Reading a nanobody interface with a pneumococcal phosphate transporter

The starting design is a nanobody that lies against a mostly helical surface of the sodium-dependent phosphate transporter from Streptococcus pneumoniae. The target sequence may represent just one domain of that protein.

Target: MHLGNYAAKAFDLSYKYIIDLDEKVAEKGHKTEEAINTIDEQLTRYLIALSSEALSQKESEVLTNILDSSRDLERIGDHTEALLNLTDYLQRKNVEFSDAALKELEEVYRQTSDFIKDALDSVENNDIEKARSLVERHEAINKIERVLRKTHIKRLNKGECSTQAGVNFIDIISHYTRVSDHAMNLAEKVFAEQI

Starting nanobody: QVKLEESGGGLVQAGRSLRLSCAASEHLFGLLIIGWFRQAPGKERESVAVIFPRIDSISYADSVKGRFTISRDNAKKTLYLQMNSLKPEDTAVYYCAALTGRVGFSLSWGQGTQVTVSS

The predicted pose of the binder on its target:
Amino acid sequence: MHLGNYAAKAFDLSYKYIIDLDEKVAEKGHKTEEAINTIDEQLTRYLIALSSEALSQKESEVLTNILDSSRDLERIGDHTEALLNLTDYLQRKNVEFSDAALKELEEVYRQTSDFIKDALDSVENNDIEKARSLVERHEAINKIERVLRKTHIKRLNKGECSTQAGVNFIDIISHYTRVSDHAMNLAEKVFAEQI
Amino acid sequence: QVKLEESGGGLVQAGRSLRLSCAASEHLFGLLIIGWFRQAPGKERESVAVIFPRIDSISYADSVKGRFTISRDNAKKTLYLQMNSLKPEDTAVYYCAALTGRVGFSLSWGQGTQVTVSS
Repeated sequence: MHLGNYAAKAFDLSYKYIIDLDEKVAEKGHKTEEAINTIDEQLTRYLIALSSEALSQKESEVLTNILDSSRDLERIGDHTEALLNLTDYLQRKNVEFSDAALKELEEVYRQTSDFIKDALDSVENNDIEKARSLVERHEAINKIERVLRKTHIKRLNKGECSTQAGVNFIDIISHYTRVSDHAMNLAEKVFAEQI
Repeated sequence: QVKLEESGGGLVQAGRSLRLSCAASEHLFGLLIIGWFRQAPGKERESVAVIFPRIDSISYADSVKGRFTISRDNAKKTLYLQMNSLKPEDTAVYYCAALTGRVGFSLSWGQGTQVTVSS
């Protein structure tokens, strides 16, 4: 799965950059996002060329599902780009996260990254049971985000972290939630198309 | 990325036949949405014939129906286009193109092969 692998890689690089602050990681992240956009553009041109002829309804549905999935993966790329840019900002402002925040981020990162990869696997293999099982994991990721949001708001109100650290941490986990939403859209196409 | 290589183009007289081949470097060849496209000088690239394997469907351009036949050999990972009753307006560069993966996460084009139909 070529486009999906790029999206998963871009997300992993965005996390690695937050941790390492290595400009080479950021550069690789940006190049990966550019590849996502290039593939999406190529798919669009292919679909336009096919649309010059009358397609059956089933043929059109196949192509529409491909385009929708490409858009979801492109959206993951967009969030990855935003995370890379946010990390540049944090570095320029010398914003540091506490050890507790970094541990929390690692946990939600791992669950989100694994979720993306499992959603892609369900699409590749047309694994309806796996795709359906992802609904609960998606809800679990959303619950973790809500808990972490409340935790960080409390830290801000008690003066236990800087405003920049707390607000930007919340922004990062919001991007993670959006990424998981897009990955869930892929899995939904797998089990929804059976109905 | 799937590598595609076309062959079989050339110069032929109107009314004659040609058979194009496209060799693919994909072990999941039978799952590819794969087909032939063409581009005449000064025109946009257009579809000629495309196989949709999952729904067992083949789409042909109206201008080639009844004259052209798309087919494939999964064992040889080769796509074919049999072009009968060729007309001067069939003159173009013919490309094969493939969409890999279940939802088309990779698109590949061949280098193209010239077909020229003389009056």

Residues are numbered sequentially along each chain, not by an antibody scheme. All structures and binding changes here are computational predictions, not experimental observations.

The nanobody's framework residues Phe37, Ser47 and Trp109 cover a target patch formed by Tyr46, Ala49 and Leu50. Its CDR2 loop meets the target helix carrying Lys58, Glu59, Val62 and Leu63. CDR3 stretches from the target's Leu43 and Ile66 to its N-terminus and the region around Val123. Each design is compared with the template, the best design up to that point.

What happens with S106P, in CDR3?

Result: The design ranks lower. Proline rests against the target's His2 as serine did, but binder Arg102 loses its packing on target Asn126, and binder Phe105 leaves target Ser69. Proline restricts the backbone and may shift the loop in a way that new contacts elsewhere do not offset.

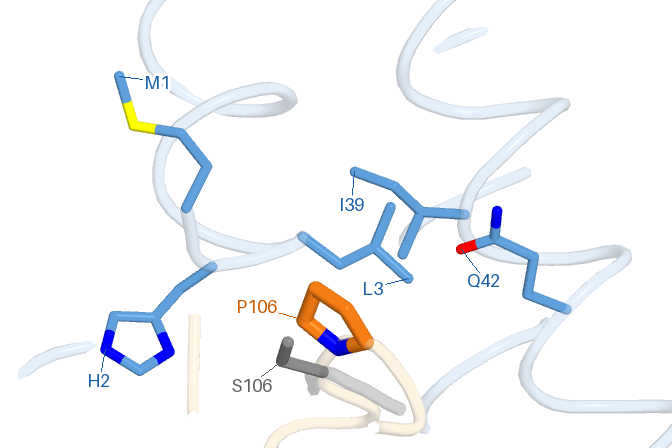
S106P near target Met1, His2 and Leu3, with the old side chain in gray, the new one in orange and target residues in blue. These views use one predicted model apiece and draw its polar contacts as dashes; the text counts only contacts that most of the models share.

How does I58D, in CDR2, compare with the template?

Result: It ranks worse. Both isoleucine and aspartate only graze target Glu59, yet the binder loses packing on target Leu43, Ala49 and Leu50. A negative charge near a glutamate may be unfavorable, or isoleucine may help support the binder's own structure.

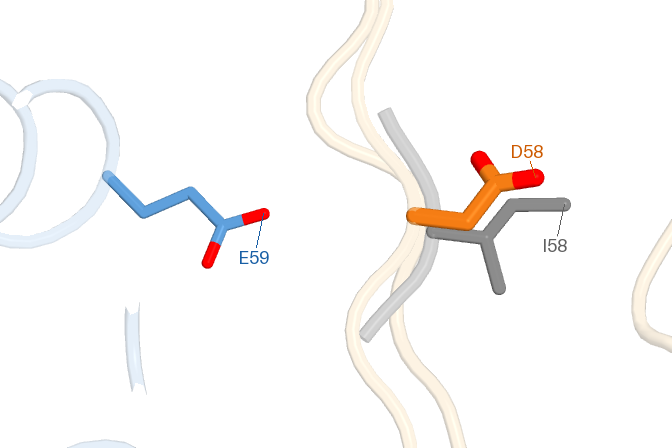
I58D beside target Glu59.

What follows from combining S57R in CDR2 with V103L in CDR3?

Result: This design ranks far lower. In the template, Ser57 hydrogen-bonds to target Glu59 and Val103 sits against target Val123. With both enlarged, no reliable binding arrangement emerges. Crowding is plausible, but neither mutation can be singled out.

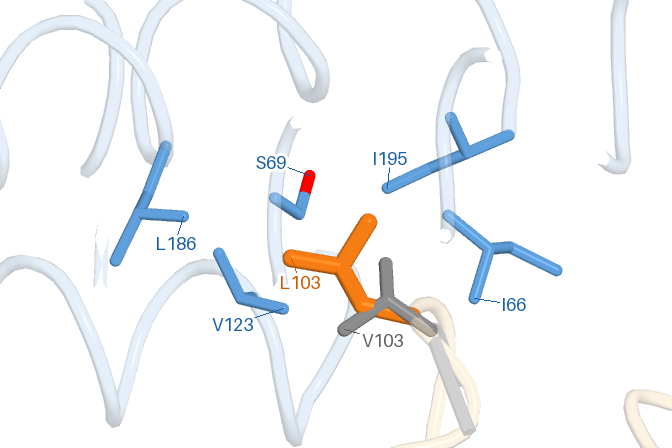
V103L with target Ile66, Ser69, Val123 and Leu186.

What does L32Q do in CDR1?

Result: The design is expected to be a stronger binder, and it becomes the template. Leucine had no consistent contact with the target, whereas glutamine lies against target Ile66. Neighboring binder Ile33 now reaches target Tyr46 and Leu50, while binder Arg102 gains packing on target Glu124 and gives up a hydrogen bond to Asn126. The benefit may come from CDR1 settling closer to the surface.

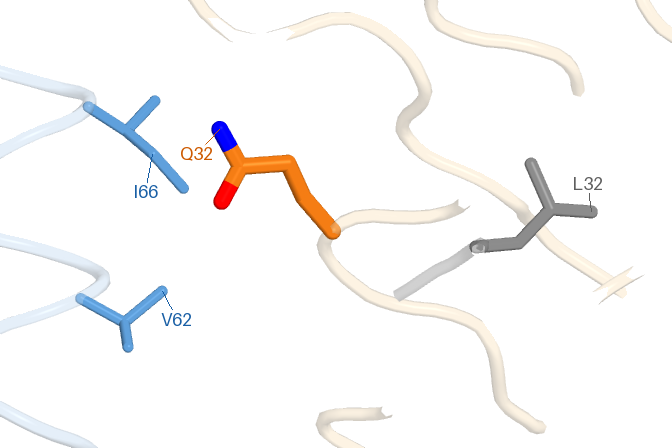
L32Q near target Val62 and Ile66, with the old binder overlaid on the new pose.

How does the pair F52P/R102K, in CDR2 and CDR3, fare?

Result: It ranks far worse, and the model cannot place it on the target with confidence. Binder Phe52 had covered target Glu59, Val62 and Leu63, while binder Arg102 lay along target Val123, Glu124 and Asn126. Proline removes an aromatic surface and constrains the backbone, and lysine keeps the charge without arginine's broad, flat tip. Either change could be responsible.

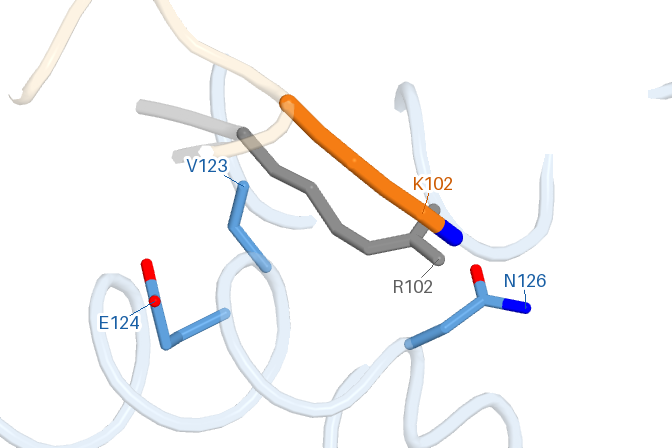
R102K with target Val123, Glu124 and Asn126.

What is the effect of S59A, in CDR2?

Result: The ranking is about the same, and the template stays. Serine only brushes target Glu53, Ala54, Leu55 and Glu59, and alanine remains just as loosely associated with the last two. The serine hydroxyl appears to contribute little.

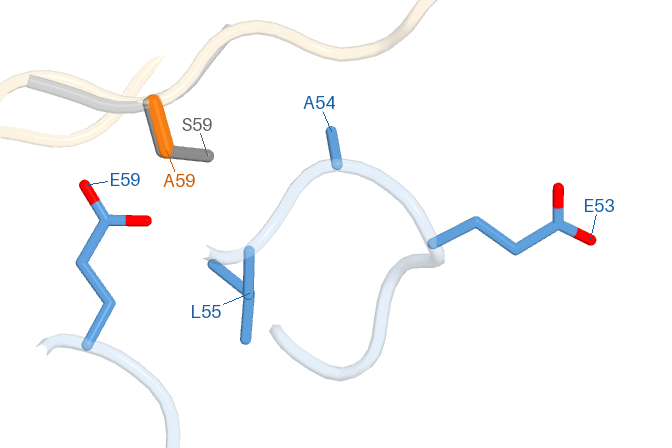
S59A near target Glu53, Ala54, Leu55 and Glu59.

What happens when CDR3 carries F105K?

Result: A weaker binder is expected. In the current template, phenylalanine nestles among target Leu43, Ile66, Ser69 and Ser70. Lysine keeps only Ile66, and the backbone hydrogen bond from binder Gly104 to target His2 disappears. A flexible, charged chain is probably a poor substitute for a ring in this partly hydrophobic site.

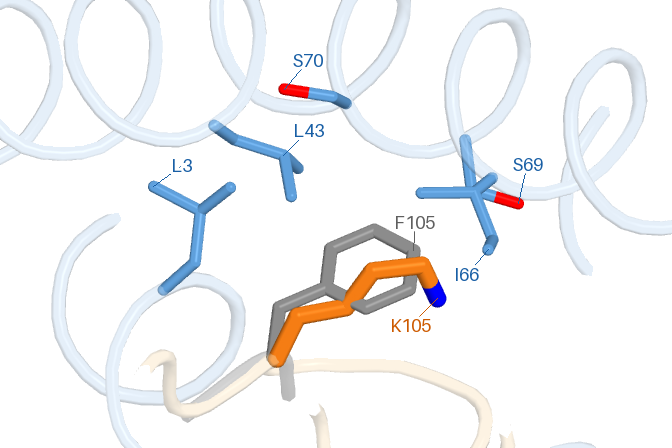
F105K with target Leu3, Leu43, Ile66, Ser69 and Ser70.

And F105R, at the same position?

Result: This design ranks lower than the template. Arginine leaves the site that phenylalanine occupied and merely skims the target's first three residues. The bond between binder Gly104 and target His2 is again lost. Together, the two designs suggest that this site disfavors a long, positively charged side chain.

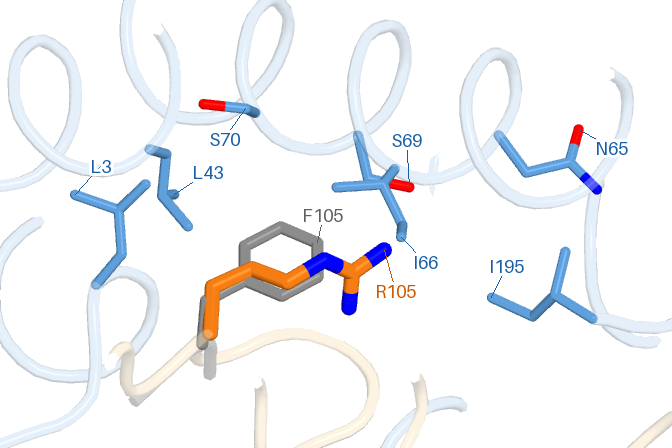
F105R with target Leu3, Leu43, Ile66, Ser69 and Ser70.

How does S59H/V103S, spanning CDR2 and CDR3, compare?

Result: It ranks higher, and both mutations enter the template. Where Ser59 hardly made contact, the binder's histidine lies against target Glu53, Leu55 and Glu59 and hydrogen-bonds to Glu59. Binder Val103 had simply packed against target Leu120, Val123 and Glu124. Serine keeps the Val123 contact and forms hydrogen bonds with Glu124 and the backbones of target Gly4 and Leu120. Both sites seem to suit polar partners, although the credit cannot be divided between them.

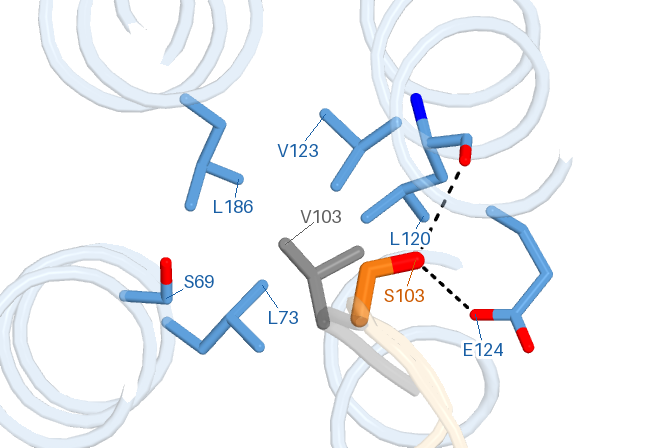
V103S with target Leu120, Val123 and Glu124.

What does I55L change in CDR2?

Result: The design ranks worse. Leucine touches the same target residues as isoleucine: Lys58, Glu59 and Val62. Elsewhere, binder Gln32, Ser57 and Ala61 lose their packing on target Ile66, Glu59 and Glu53, respectively. The local contacts do not explain the drop, though different branching might alter how the binder sits.

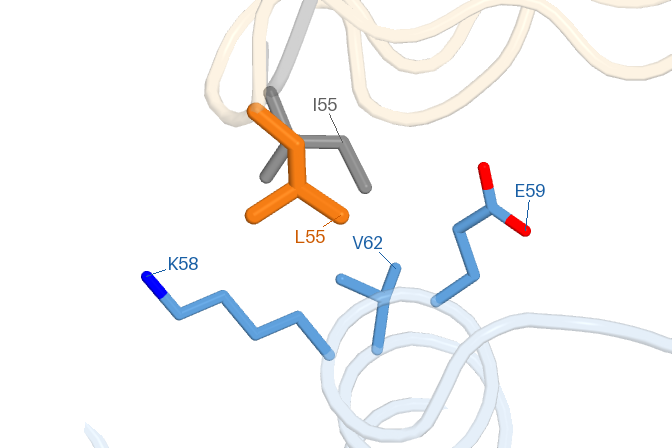
I55L against target Lys58, Glu59 and Val62.

What comes of L99V/F105L, both in CDR3?

Result: This pair is expected to bind more weakly. Binder Val99 retains leucine's contacts with target Leu43, Tyr46 and Ile66. Binder Leu105 stays in the phenylalanine site and gains a backbone hydrogen bond to target Leu3, but no longer packs on Leu3 or Leu73. Binder His59 also loses its hydrogen bond to target Glu59. The smaller side chains may fill the interface less well, though their separate effects are unknown.

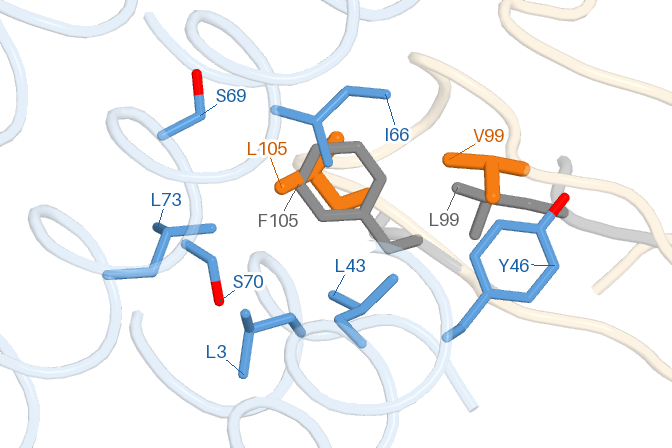
L99V/F105L with target Leu3, Leu43, Tyr46, Ile66 and Leu73.

How does G104N, in CDR3, fare?

Result: It ranks better and takes over as the template. Glycine offered only a backbone hydrogen bond to target Glu124. Asparagine keeps that bond, fits against target His2, Gly4, Asn5 and Glu124, and hydrogen-bonds to the backbone of Leu3, Gly4 and Asn5. Its amide can both donate and accept hydrogen bonds, which probably suits this exposed backbone and outweighs the loss of binder Ser103's bond to target Leu120.

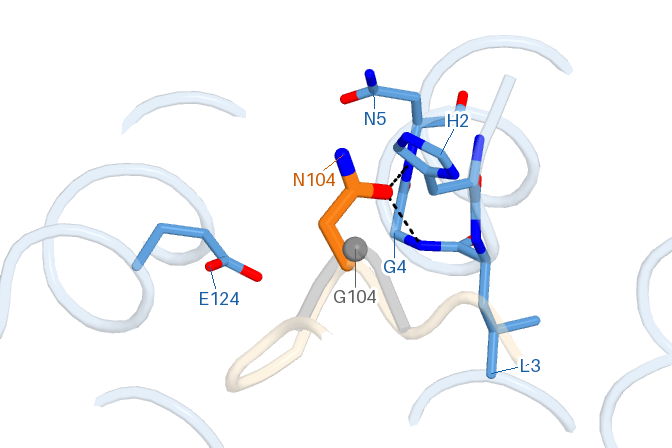
G104N with target His2, Leu3, Gly4, Asn5 and Glu124.

What is the outcome of F52W, in CDR2?

Result: The design ranks about level with the template, which is retained. Tryptophan keeps phenylalanine's contacts with target Glu59 and Val62, and exchanges Leu63 for Leu50 and Leu55. The site seems to accommodate either aromatic ring, with no clear gain from the larger one.

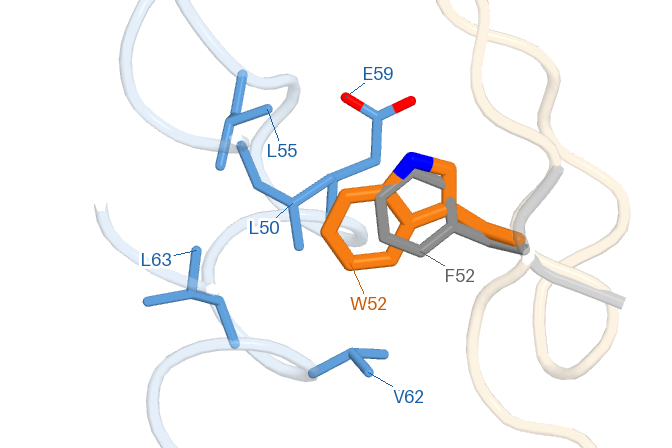
F52W with target Leu50, Leu55, Glu59, Val62 and Leu63.

What does S106E do in CDR3?

Result: The ranking is essentially unchanged, so Ser106 stays. Glutamate keeps serine's contact with target His2 and adds a hydrogen bond to it. That bond may do little more than repay the cost of displacing water and fixing a flexible side chain.

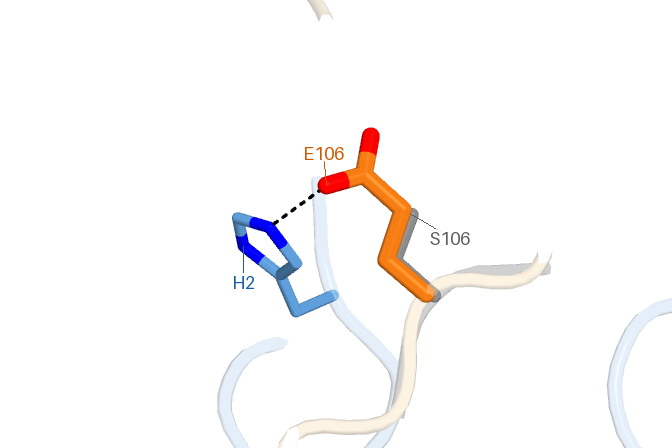
S106E beside target His2.

How does N104F, in CDR3, compare?

Result: It is expected to be a far weaker binder. Asparagine's hydrogen bonds to the target's N-terminal backbone vanish, and the ring instead lies among target Ser69, Leu73, Leu120, Val123 and Leu186. Binder Arg102 and Ser103 both lose contact with target Val123. The new hydrophobic packing apparently cannot make up for the lost polar network and the disturbed loop.

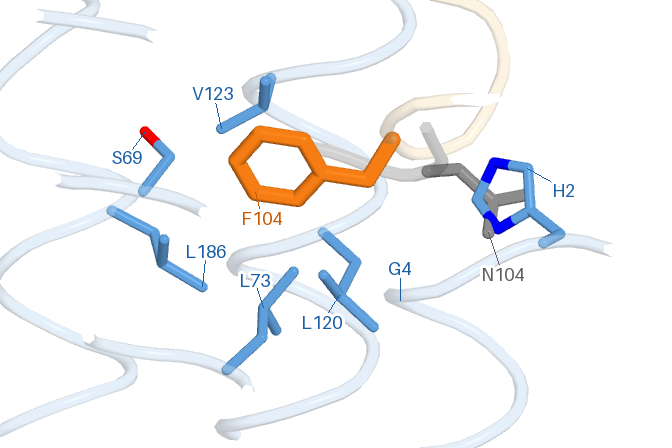
N104F with target His2, Gly4, Leu73, Leu120, Val123 and Leu186.

The best design overall carries L32Q/S59H/V103S/G104N. It ranks far higher than the starting design, and its interface is predicted with confidence.

Final nanobody: QVKLEESGGGLVQAGRSLRLSCAASEHLFGLQIIGWFRQAPGKERESVAVIFPRIDSIHYADSVKGRFTISRDNAKKTLYLQMNSLKPEDTAVYYCAALTGRSNFSLSWGQGTQVTVSS

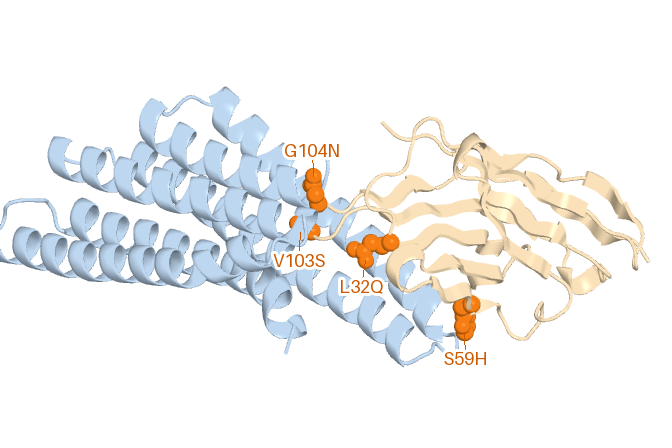
The final complex, with the target in pale blue, the binder in pale orange and side chains that differ from the start as orange spheres.

For this target, the predictions favor a hydrophobic center bordered by well-placed polar groups. Binder Ile33, Phe37, Val50, Leu99, Leu107 and Trp109 cover the target's Leu43, Tyr46 and Leu50 patch, although most of these positions are not varied here. Phenylalanine is preferred at binder position 105, next to target Leu43 and Ile66. Along the target's Glu59 helix, either phenylalanine or tryptophan serves at binder position 52, and isoleucine is preferred to leucine at 55. Glutamine does better than leucine at 32.

At the edges, the predictions favor asparagine at binder position 104 to meet the target's N-terminal backbone. They also favor His59 and Ser103, tested as a pair, as hydrogen-bond partners for target Glu59 and Glu124. The binder changes to avoid are lysine or arginine at 105, phenylalanine at 104, proline at 106 and aspartate at 58, along with the combinations S57R/V103L, F52P/R102K and L99V/F105L.